# Stepwise mutation of a minibinder against a Comatulida retinoic acid-binding protein

The binder covers a surface of cellular retinoic acid-binding protein 1-like, from Comatulida, that is built from short helices, the faces of several strands and the neighbouring loops. The binder itself is a helical minibinder of 92 residues.

Target sequence: MANFSGTWKLKEAQNFEELLEKVGITPELKAKLSSSDAVPTVEIKQDGDNFTIKTITKLKTRENSFKVGETFVDQDIKEIKGIDVTVKSAWEGGKLVLTNAKEATGTKAERELVNGEMHVTFTYQGVVAKRIFTKA

Starting binder sequence: EVEEEMKELEKELKIFKALLKKLKKLVKKFNKLEKSGKTEEKEKELDELIGMIIDFLEIYFTMMMFFPSEKELKKKIKKLKKKKKKKKKKKQ

Modelled complex:
């Protein structure tokens, strides 16, 4: 099984152009966002199937803890919306896969290790977007 | 109930819209400030704006992962409005 433990820094984001265009982010601003020291850091503690994932940005740290196979309430969504969204996780072919536990939304988040880098792939409404993290 | 479900979906849609509007405002502010020239004070403000944009993008991506899209929320609300209309006609 893959072990994602470590401190990971965002290196690259792929196929987010529609969102970036929608909010008015130019290629010049995208480059500044990608090279900023404010890019997210993800700290992962993994002990077997037990995970703690911290996402650290300049303004705040967000954290979820869960065990693969058990559901949990996403703390980021709860803080923002005050609504419980139940997430489930599973191992699928060496990837850690997170989905909405109560609703078949057609969305998922997949984590895998590729040549020492962490690839986080988001699938939503037929769109596949990717974020690549390097070990700090 | 249909009415309570609609209220929840409308709240969720409002939050999505507010977040997108916030991102647009931050980006506009960044673009305006960057064009006005470079000083040490402006460089600090630009760095703060970059951090805010990154943070709000992270929040938006998190919502996209686990939550119906703005388009899907609008669709669900429309269906519930039709369902409510049909119930009202049957009672009358």
């Amino acid at each position: 099984m893959a072990n994602f433990s470590g401190t990971w820094k965002l290196k690259e984001a792929q196929n987010f152009e529609e969102l970036l265009e929608k909010v008015g982010i130019t290629p010049e601003l995208k480059a500044k966002l990608s090279s900023s020291d404010a890019v997210p850091t993800v700290e992962i503690k993994q002990d077997g199937d037990n995970f703690t994932i911290k996402t650290i940005t300049k303004l705040k740290t967000r954290e979820n803890s869960f065990k693969v196979g058990e559901t949990f309430v996403d703390q980021d969504i709860k803080e923002i919306k005050g609504i419980d969204v139940t997430v489930k996780s599973a191992w699928e072919g060496g990837k850690l896969v997170l989905t909405n536990a109560k609703e078949a939304t057609g969305t998922k988040a997949e984590r895998e290790l590729v040549n020492g880098e962490m690839h986080v792939t988001f699938t939503y409404q037929g769109v596949v977007a990717k974020r690549i993290f390097t070990k700090a | 109930e249909v009415e309570e479900e609609m209220k929840e979906l409308e709240k969720e849609l409002k939050i999505f819209k507010a977040l997108l509007k916030k991102l647009k405002k931050l980006v506009k502010k960044f673009n305006k400030l960057e064009k006005s020239g470079k000083t040490e004070e402006k460089e600090k403000e630009l760095d703060e704006l970059i951090g805010m944009i990154i943070d709000f993008l992270e929040i938006y991506f998190t919502m996209m992962m686990f939550f119906p899209s703005e388009k899907e929320l609008k669709k669900k609300i429309k269906k519930l409005k039709k369902k409510k209309k049909k119930k009202k006609k049957k009672k009358q």

All structures and all effects on binding described here come from computation, not from experiment. Each step is made on the running best and compared with it. Mutated residues always belong to the binder, and the partners they contact belong to the target.

## 1. Position 24

The first mutation is lysine 24 to glutamine, at a site in helix 1 that rests against target Val23. The change is predicted to be harmless but brings no gain, so the starting design remains the running best. Glutamine keeps that contact and hydrogen bonds to the backbone of target Lys22, a bond that may merely replace one to water.

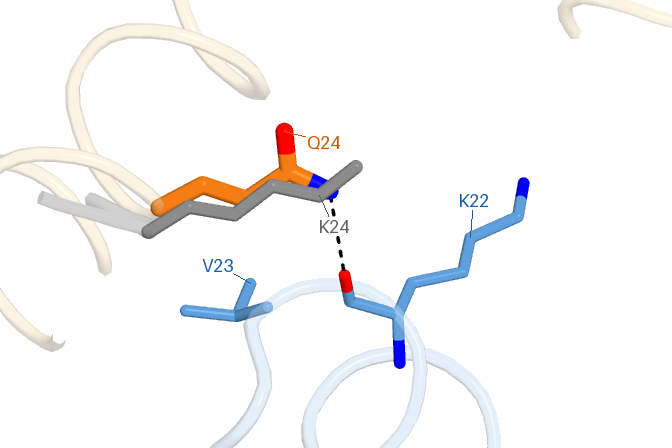
Lysine 24 to glutamine, with the old side chain in gray, the new one in orange, and target Lys22 and Val23 in blue. Dashes in these pictures mark polar contacts in a single prediction; the text goes by what most predictions agree on, which may be fewer bonds.

## 2. Positions 30, 50 and 65

This step combines phenylalanine 30 to tyrosine in helix 1 with isoleucine 50 to leucine and methionine 65 to isoleucine in helix 2. Binder Phe30 touches target Leu29, Ile50 touches Leu33, and Met65 meets Thr107, Ala109 and Phe122. Predicted affinity is essentially unchanged, and the mutations are not kept. Tyr30 hydrogen bonds to target Lys32, Leu50 shifts to Lys32 and Ala38, and Ile65 adds Lys108. Loss of the salt bridge from binder Glu34 to target Lys32 may offset these gains.

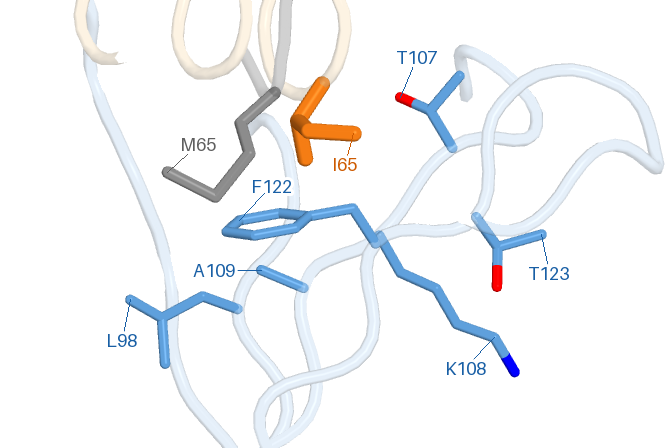
Methionine 65 to isoleucine, with target Thr107, Lys108, Ala109 and Phe122.

## 3. Positions 47, 57 and 58

Helix 2 receives aspartate 47 to asparagine, leucine 57 to serine and glutamate 58 to aspartate. The first two residues only graze the target, while Glu58 lies against Pro40 and forms a salt bridge with Arg131. The variant is a far poorer predicted binder and is discarded. Asp58 still pairs with Arg131 but trades Pro40 for Arg62, and neither Asn47 nor Ser57 holds a lasting contact. Shorter reach, lost hydrophobic bulk and a less stable helix could all contribute.

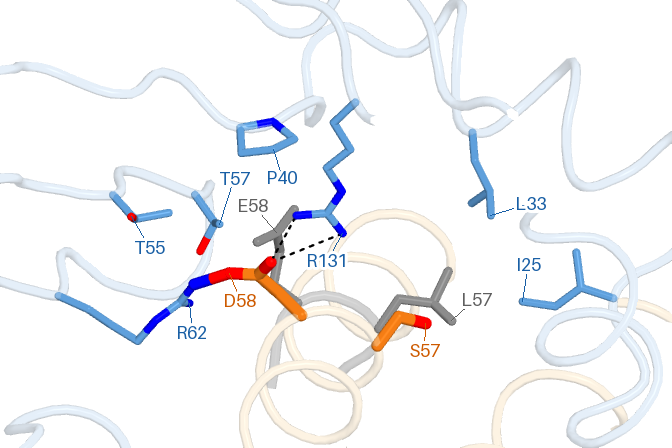
Glutamate 58 to aspartate and leucine 57 to serine, with target Leu33, Pro40, Arg62 and Arg131.

## 4. Position 62

Threonine 62 to lysine replaces a helix 2 residue that contacts target Ile77. Predicted affinity increases, and this design becomes the running best. Lys62 retains Ile77 and forms salt bridges with target Asp74 and Asp76. Its long aliphatic stem probably preserves the packing while delivering a positive charge to an acidic patch that threonine cannot complement.

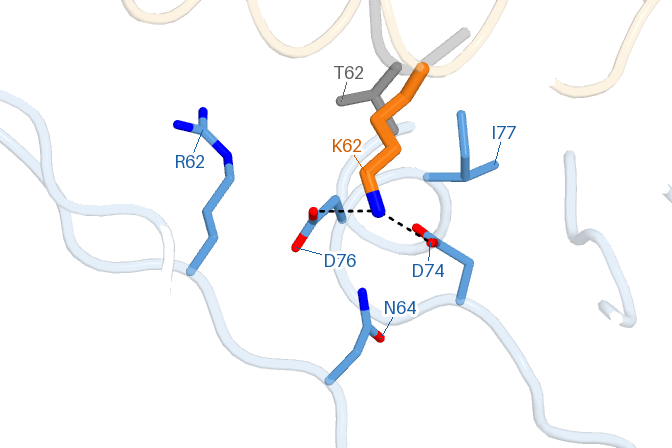
Threonine 62 to lysine, with target Asp74, Asp76 and Ile77.

## 5. Positions 20, 54 and 72

The mutations are leucine 20 to tyrosine, isoleucine 54 to leucine and glutamate 72 to leucine, one in each helix. Binder Leu20 meets target Lys22, Ile54 sits among Leu33, Ala38, Pro40 and Thr57, and Glu72 touches Tyr124. The set is predicted to be severely damaging and is dropped. Tyr20 adds Val23 and a hydrogen bond to the Lys22 backbone, but Leu54 loses Pro40 and Thr57, and Leu72 leaves Tyr124. Isoleucine's branching may fit its site better, although that mutation is not tested alone.

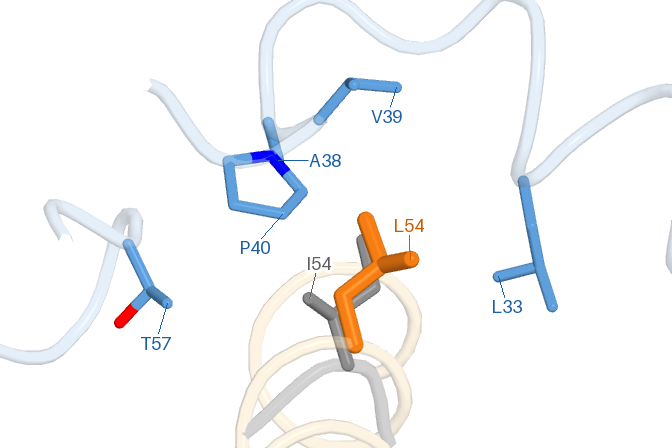
Isoleucine 54 to leucine, with target Leu33, Ala38, Pro40 and Thr57.

## 6. Position 66

Phenylalanine 66 to isoleucine alters the end of helix 2, where the ring lies against target strand residues Val85, Val87, Leu98, Thr99 and Asn100. By the model, the variant is less likely to bind, and phenylalanine stays. Ile66 loses Leu98, Thr99 and the backbone hydrogen bond to Asn100. The smaller, branched side chain appears unable to span this site.

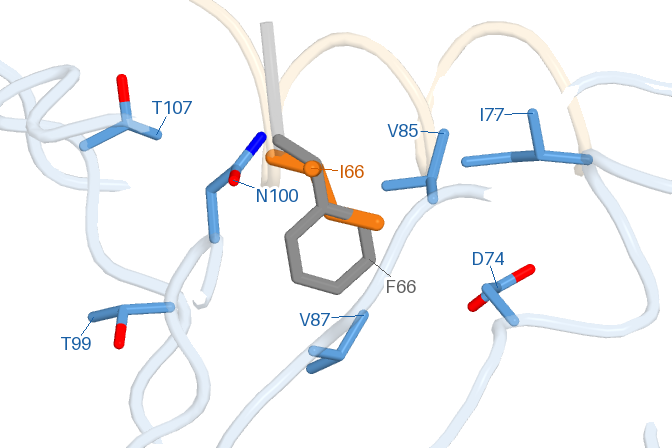
Phenylalanine 66 to isoleucine, with target Val85, Val87, Thr99 and Asn100.

## 7. Position 50

Isoleucine 50 to tryptophan changes a helix 2 residue that contacts target Lys32 and Leu33. Predicted affinity decreases sharply, so the running best stands. Trp50 keeps both partners and adds Ser36, but binder Val27, Phe30 and Ile53 lose contacts with the same target helix. The bulky indole may wedge the two surfaces apart.

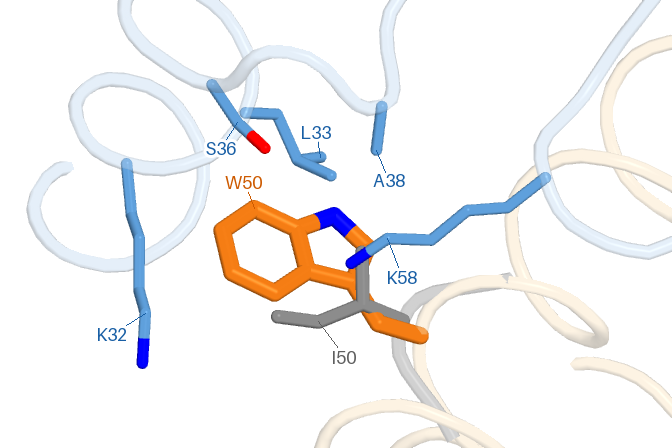
Isoleucine 50 to tryptophan, with target Lys32, Leu33 and Ser36.

## 8. Position 55

Aspartate 55 to glutamate lengthens a helix 2 side chain that hydrogen bonds to target Thr57 and pairs with Arg62. The mutation is predicted to be tolerated, without benefit, and is not adopted. Glu55 preserves both interactions and also lies along Leu59 and Lys60, suggesting that either acid can place its carboxylate suitably.

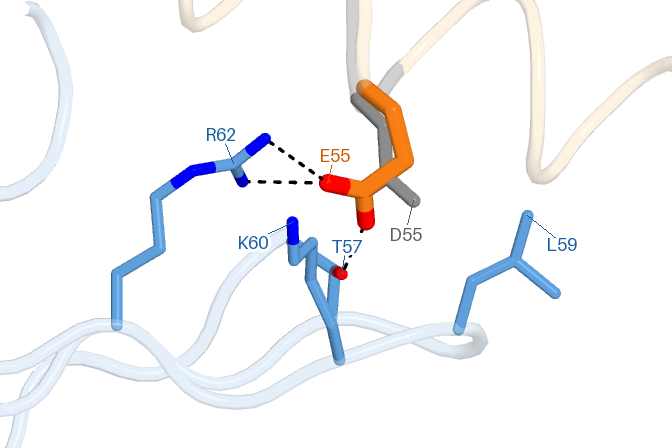
Aspartate 55 to glutamate, with target Thr57, Leu59, Lys60 and Arg62.

## 9. Position 52

Methionine 52 to glycine is made where helix 2 leans on target Leu59, a loop residue. The result is a poorer predicted binder, and methionine is retained. Gly52 scarcely reaches Leu59. The cost probably reflects lost hydrophobic contact, glycine's tendency to loosen a helix, or both.

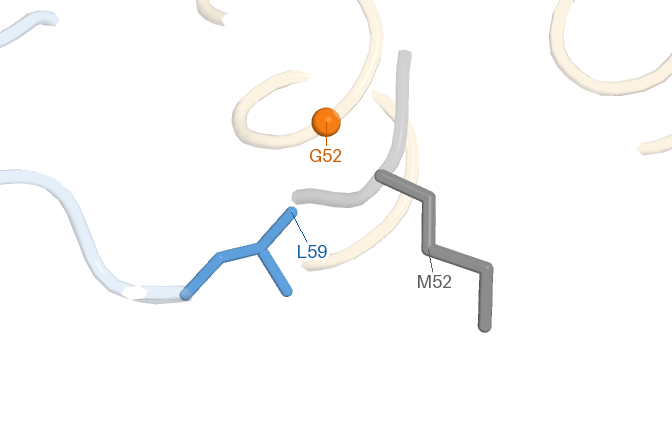
Methionine 52 to glycine, with target Leu59.

## 10. Positions 8, 61 and 70

This step makes glutamate 8 to arginine, phenylalanine 61 to tyrosine and glutamate 70 to isoleucine, in helices 1, 2 and 3 respectively. Binder Glu8 has no stable partner, Phe61 contacts target Phe16, Leu19, Phe122 and Arg131, and Glu70 brushes Lys22. The variant is a better predicted binder, and all three mutations join Lys62 in the running best.

Arg8 forms a salt bridge with target Glu103. Tyr61 keeps the ring's partners except Phe122, and Ile70 only skims Tyr124 and Gln125, while nearby binder Met64, Pro68 and Ser69 gain contacts. The new charge pair is a plausible contributor, but the individual effects cannot be separated.

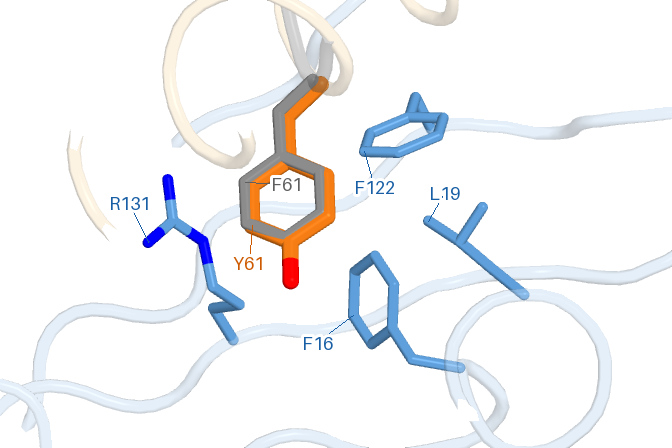
Phenylalanine 61 to tyrosine, with target Phe16, Leu19, Phe122 and Arg131.

## 11. Positions 52, 65 and 67

Methionine 52 to glutamine and methionine 65 to alanine accompany phenylalanine 67 to leucine, in the loop after helix 2. Binder Met52 touches target Leu59, Met65 touches Ala109 and Phe122, and Phe67 covers Ile77, Ile83 and Val85. The combination is predicted to be harmful and is set aside. Gln52 keeps Leu59, Ala65 exchanges its packing for backbone hydrogen bonds with Thr107 and Lys108, and Leu67 holds only Val85. Reduced hydrophobic coverage is a likely cause.

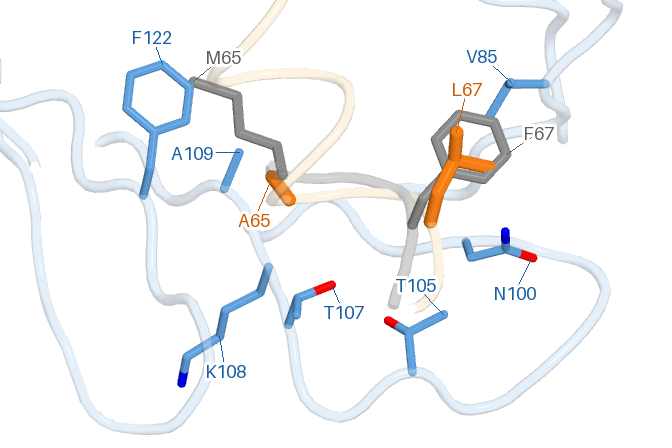
Phenylalanine 67 to leucine and methionine 65 to alanine, with target Val85, Thr107, Lys108, Ala109 and Phe122.

## 12. Positions 51, 65 and 66

Helix 2 takes glycine 51 to glutamate, methionine 65 to alanine and phenylalanine 66 to leucine. Binder Gly51 lightly contacts target Lys58 and Leu59, Met65 meets Ala109 and Phe122, and Phe66 engages Val87, Leu98, Thr99 and Asn100. Predicted affinity decreases, and nothing is carried forward. Glu51 hydrogen bonds to the backbone of Lys58 and Leu59, and Ala65 here keeps its partners. Leu66 loses Leu98, as isoleucine does in step 6, which is consistent with a preference for the ring without proving it responsible.

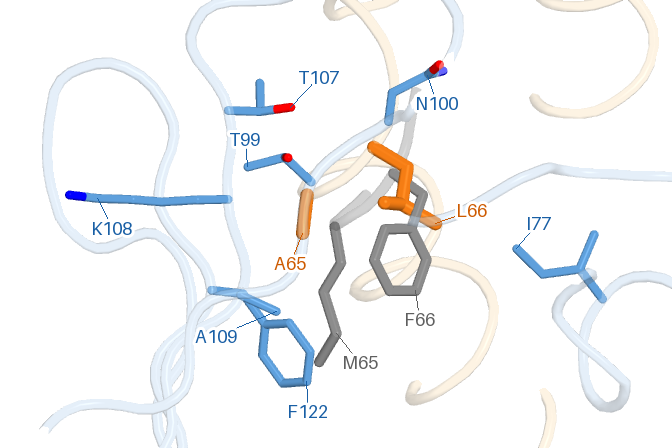
Phenylalanine 66 to leucine and methionine 65 to alanine, with target Thr99, Asn100, Ala109 and Phe122.

## 13. Positions 24, 58 and 59

Lysine 24 to arginine is combined with glutamate 58 to glutamine and isoleucine 59 to asparagine. Binder Lys24 touches target Lys22 and Val23, while in helix 2 Glu58 engages Pro40 and Arg131, and Ile59 contacts Arg62, Asp76 and Ile80. The model finds this design less likely to bind, so it is not kept. Arg24 hydrogen bonds to the Lys22 backbone, Gln58 to Arg131 and Asn59 to Arg62. These bonds may not repay the lost salt bridge and nonpolar packing.

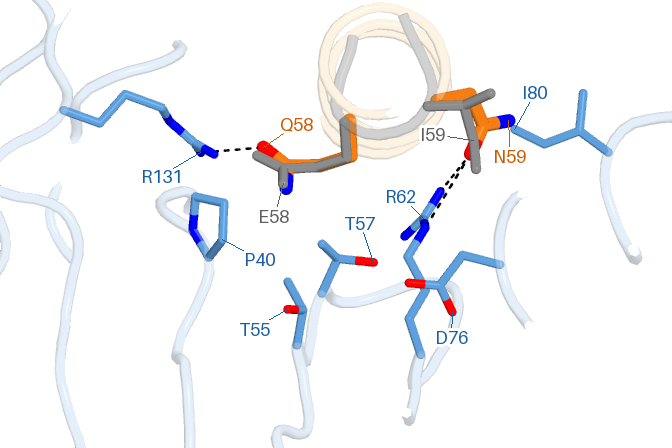
Isoleucine 59 to asparagine and glutamate 58 to glutamine, with target Pro40, Arg62, Ile80 and Arg131.

## 14. Positions 19, 30 and 31

Helix 1 receives leucine 19 to valine, phenylalanine 30 to leucine and asparagine 31 to aspartate. Binder Phe30 rests on target Leu29 and Lys32, whereas binder Leu19 and Asn31 make marginal contact with Ile80 and Gly24 respectively. A much poorer predicted binder results, leaving the running best unchanged. Leu30 loses Lys32, Val19 remains marginal and Asp31 has no lasting partner. Elsewhere, binder Asp47 loses its salt bridge to target Lys58. These modest shifts do not clearly explain so large a decline.

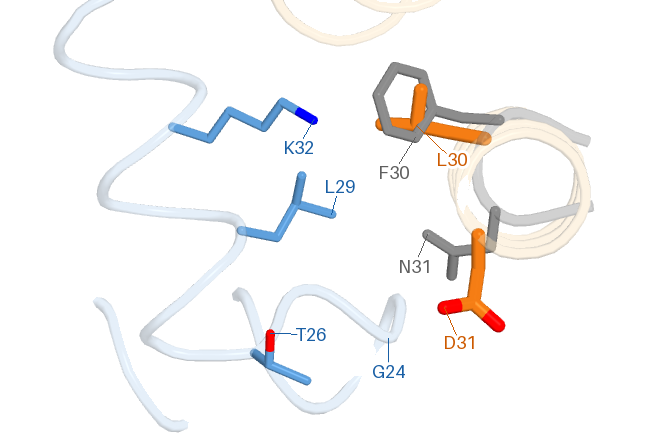
Phenylalanine 30 to leucine and asparagine 31 to aspartate, with target Gly24, Leu29 and Lys32.

## 15. Positions 12, 16 and 23

Also in helix 1 are glutamate 12 to threonine, phenylalanine 16 to tyrosine and leucine 23 to methionine. Binder Glu12 lies near the similarly charged target Glu103, binder Phe16 grazes Tyr124, and Leu23 touches target Val23. The set is predicted to be neutral and is not adopted. Thr12 contacts Ile83, Tyr16 finds no stable partner and Met23 keeps Val23. Any relief of repulsion may be balanced by contacts lost from binder Arg8, Lys11 and Lys24.

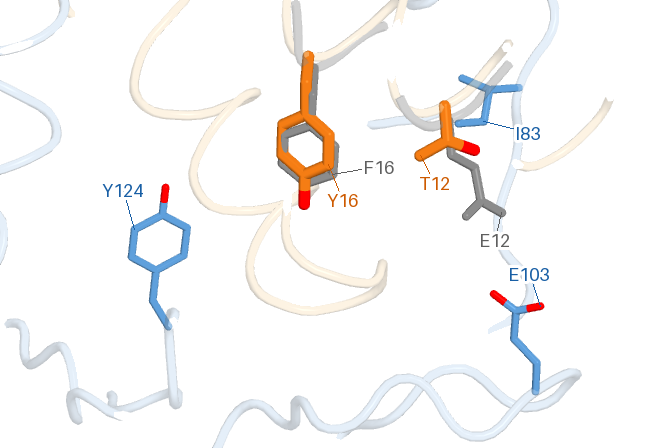
Glutamate 12 to threonine and phenylalanine 16 to tyrosine, with target Ile83, Glu103 and Tyr124.

## 16. Position 58

Glutamate 58 to tyrosine, made alone, replaces the partner of target Pro40 and Arg131. The mutation is predicted to be damaging, and glutamate stays. Tyr58 leaves both residues for Thr55, Arg62 and a hydrogen bond to Asp76. Together with steps 3 and 13, this suggests that length and charge both matter, since only glutamate combines the Pro40 contact with the Arg131 salt bridge.

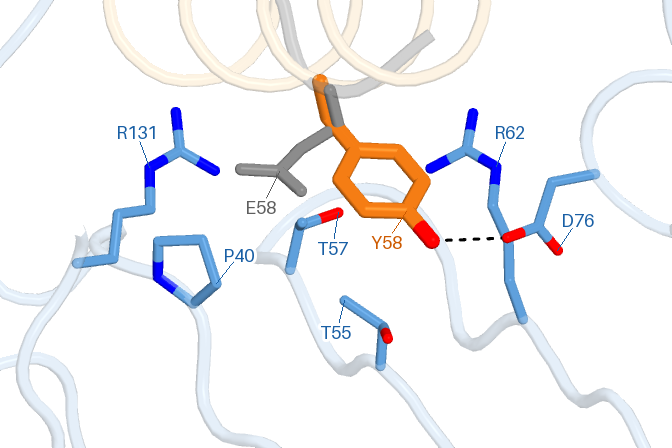
Glutamate 58 to tyrosine, with target Pro40, Thr55, Arg62, Asp76 and Arg131.

## 17. Positions 47, 50 and 71

Aspartate 47 to tyrosine and isoleucine 50 to leucine are joined by lysine 71 to leucine in helix 3. Binder Asp47 pairs with target Lys58, Ile50 touches Leu33, and Lys71 touches Gln125. Predicted affinity decreases, and the variant is discarded. Tyr47 lies against Asp37, Ala38 and Lys58 without a salt bridge, Leu50 moves to Lys32 and Ala38, and Leu71 disengages. Because Leu50 is tolerated within step 2, the other mutations may be the likelier causes.

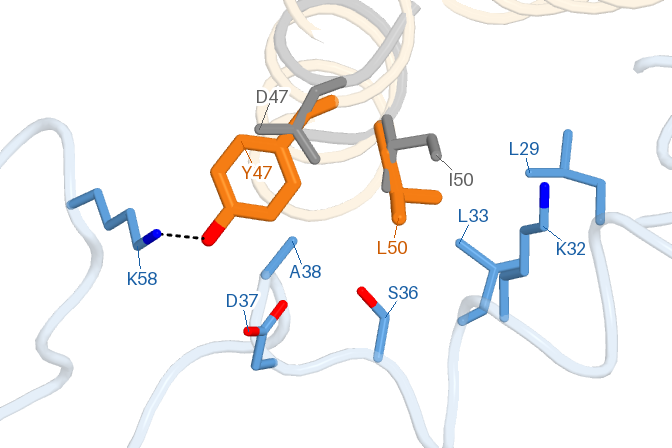
Isoleucine 50 to leucine and aspartate 47 to tyrosine, with target Lys32, Leu33, Asp37, Ala38 and Lys58.

## The overall best design and what the predictions favor

The overall best is the design from step 10, which carries Arg8, Tyr61, Lys62 and Ile70. It is a far better predicted binder than the starting design.

Final binder sequence: EVEEEMKRLEKELKIFKALLKKLKKLVKKFNKLEKSGKTEEKEKELDELIGMIIDFLEIYYKMMMFFPSIKELKKKIKKLKKKKKKKKKKKQ

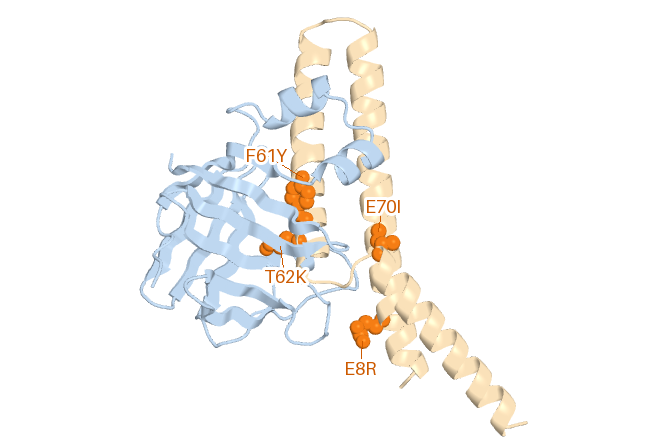
The final complex, with the target in pale blue, the binder in pale orange, and side chains that differ from the start as orange spheres.

The predictions favor an interface carried mainly by binder helix 2, with charges matched to the target. The clearest case is lysine at position 62, facing target Asp74 and Asp76. Glutamate is favored at 58, against target Pro40 and Arg131, whereas either acid serves at 55. Arg8, opposite target Glu103, is favored as part of a set with Tyr61 and Ile70.

Around these charges, the predictions favor closely fitted hydrophobic side chains: phenylalanine at 66 against the target strands, methionine at 52 beside target Leu59, and a medium-sized aliphatic residue at 50. Combined mutations give less direct support for keeping binder Phe30, Ile54, Ile59 and Phe67, and a side chain larger than alanine at 65.

The predictions disfavor tryptophan at 50, glycine at 52, an aliphatic residue in place of the ring at 66, and the tested replacements of Glu58. Added hydrogen bonds do not raise predicted affinity in the variants that also give up established packing or salt bridges.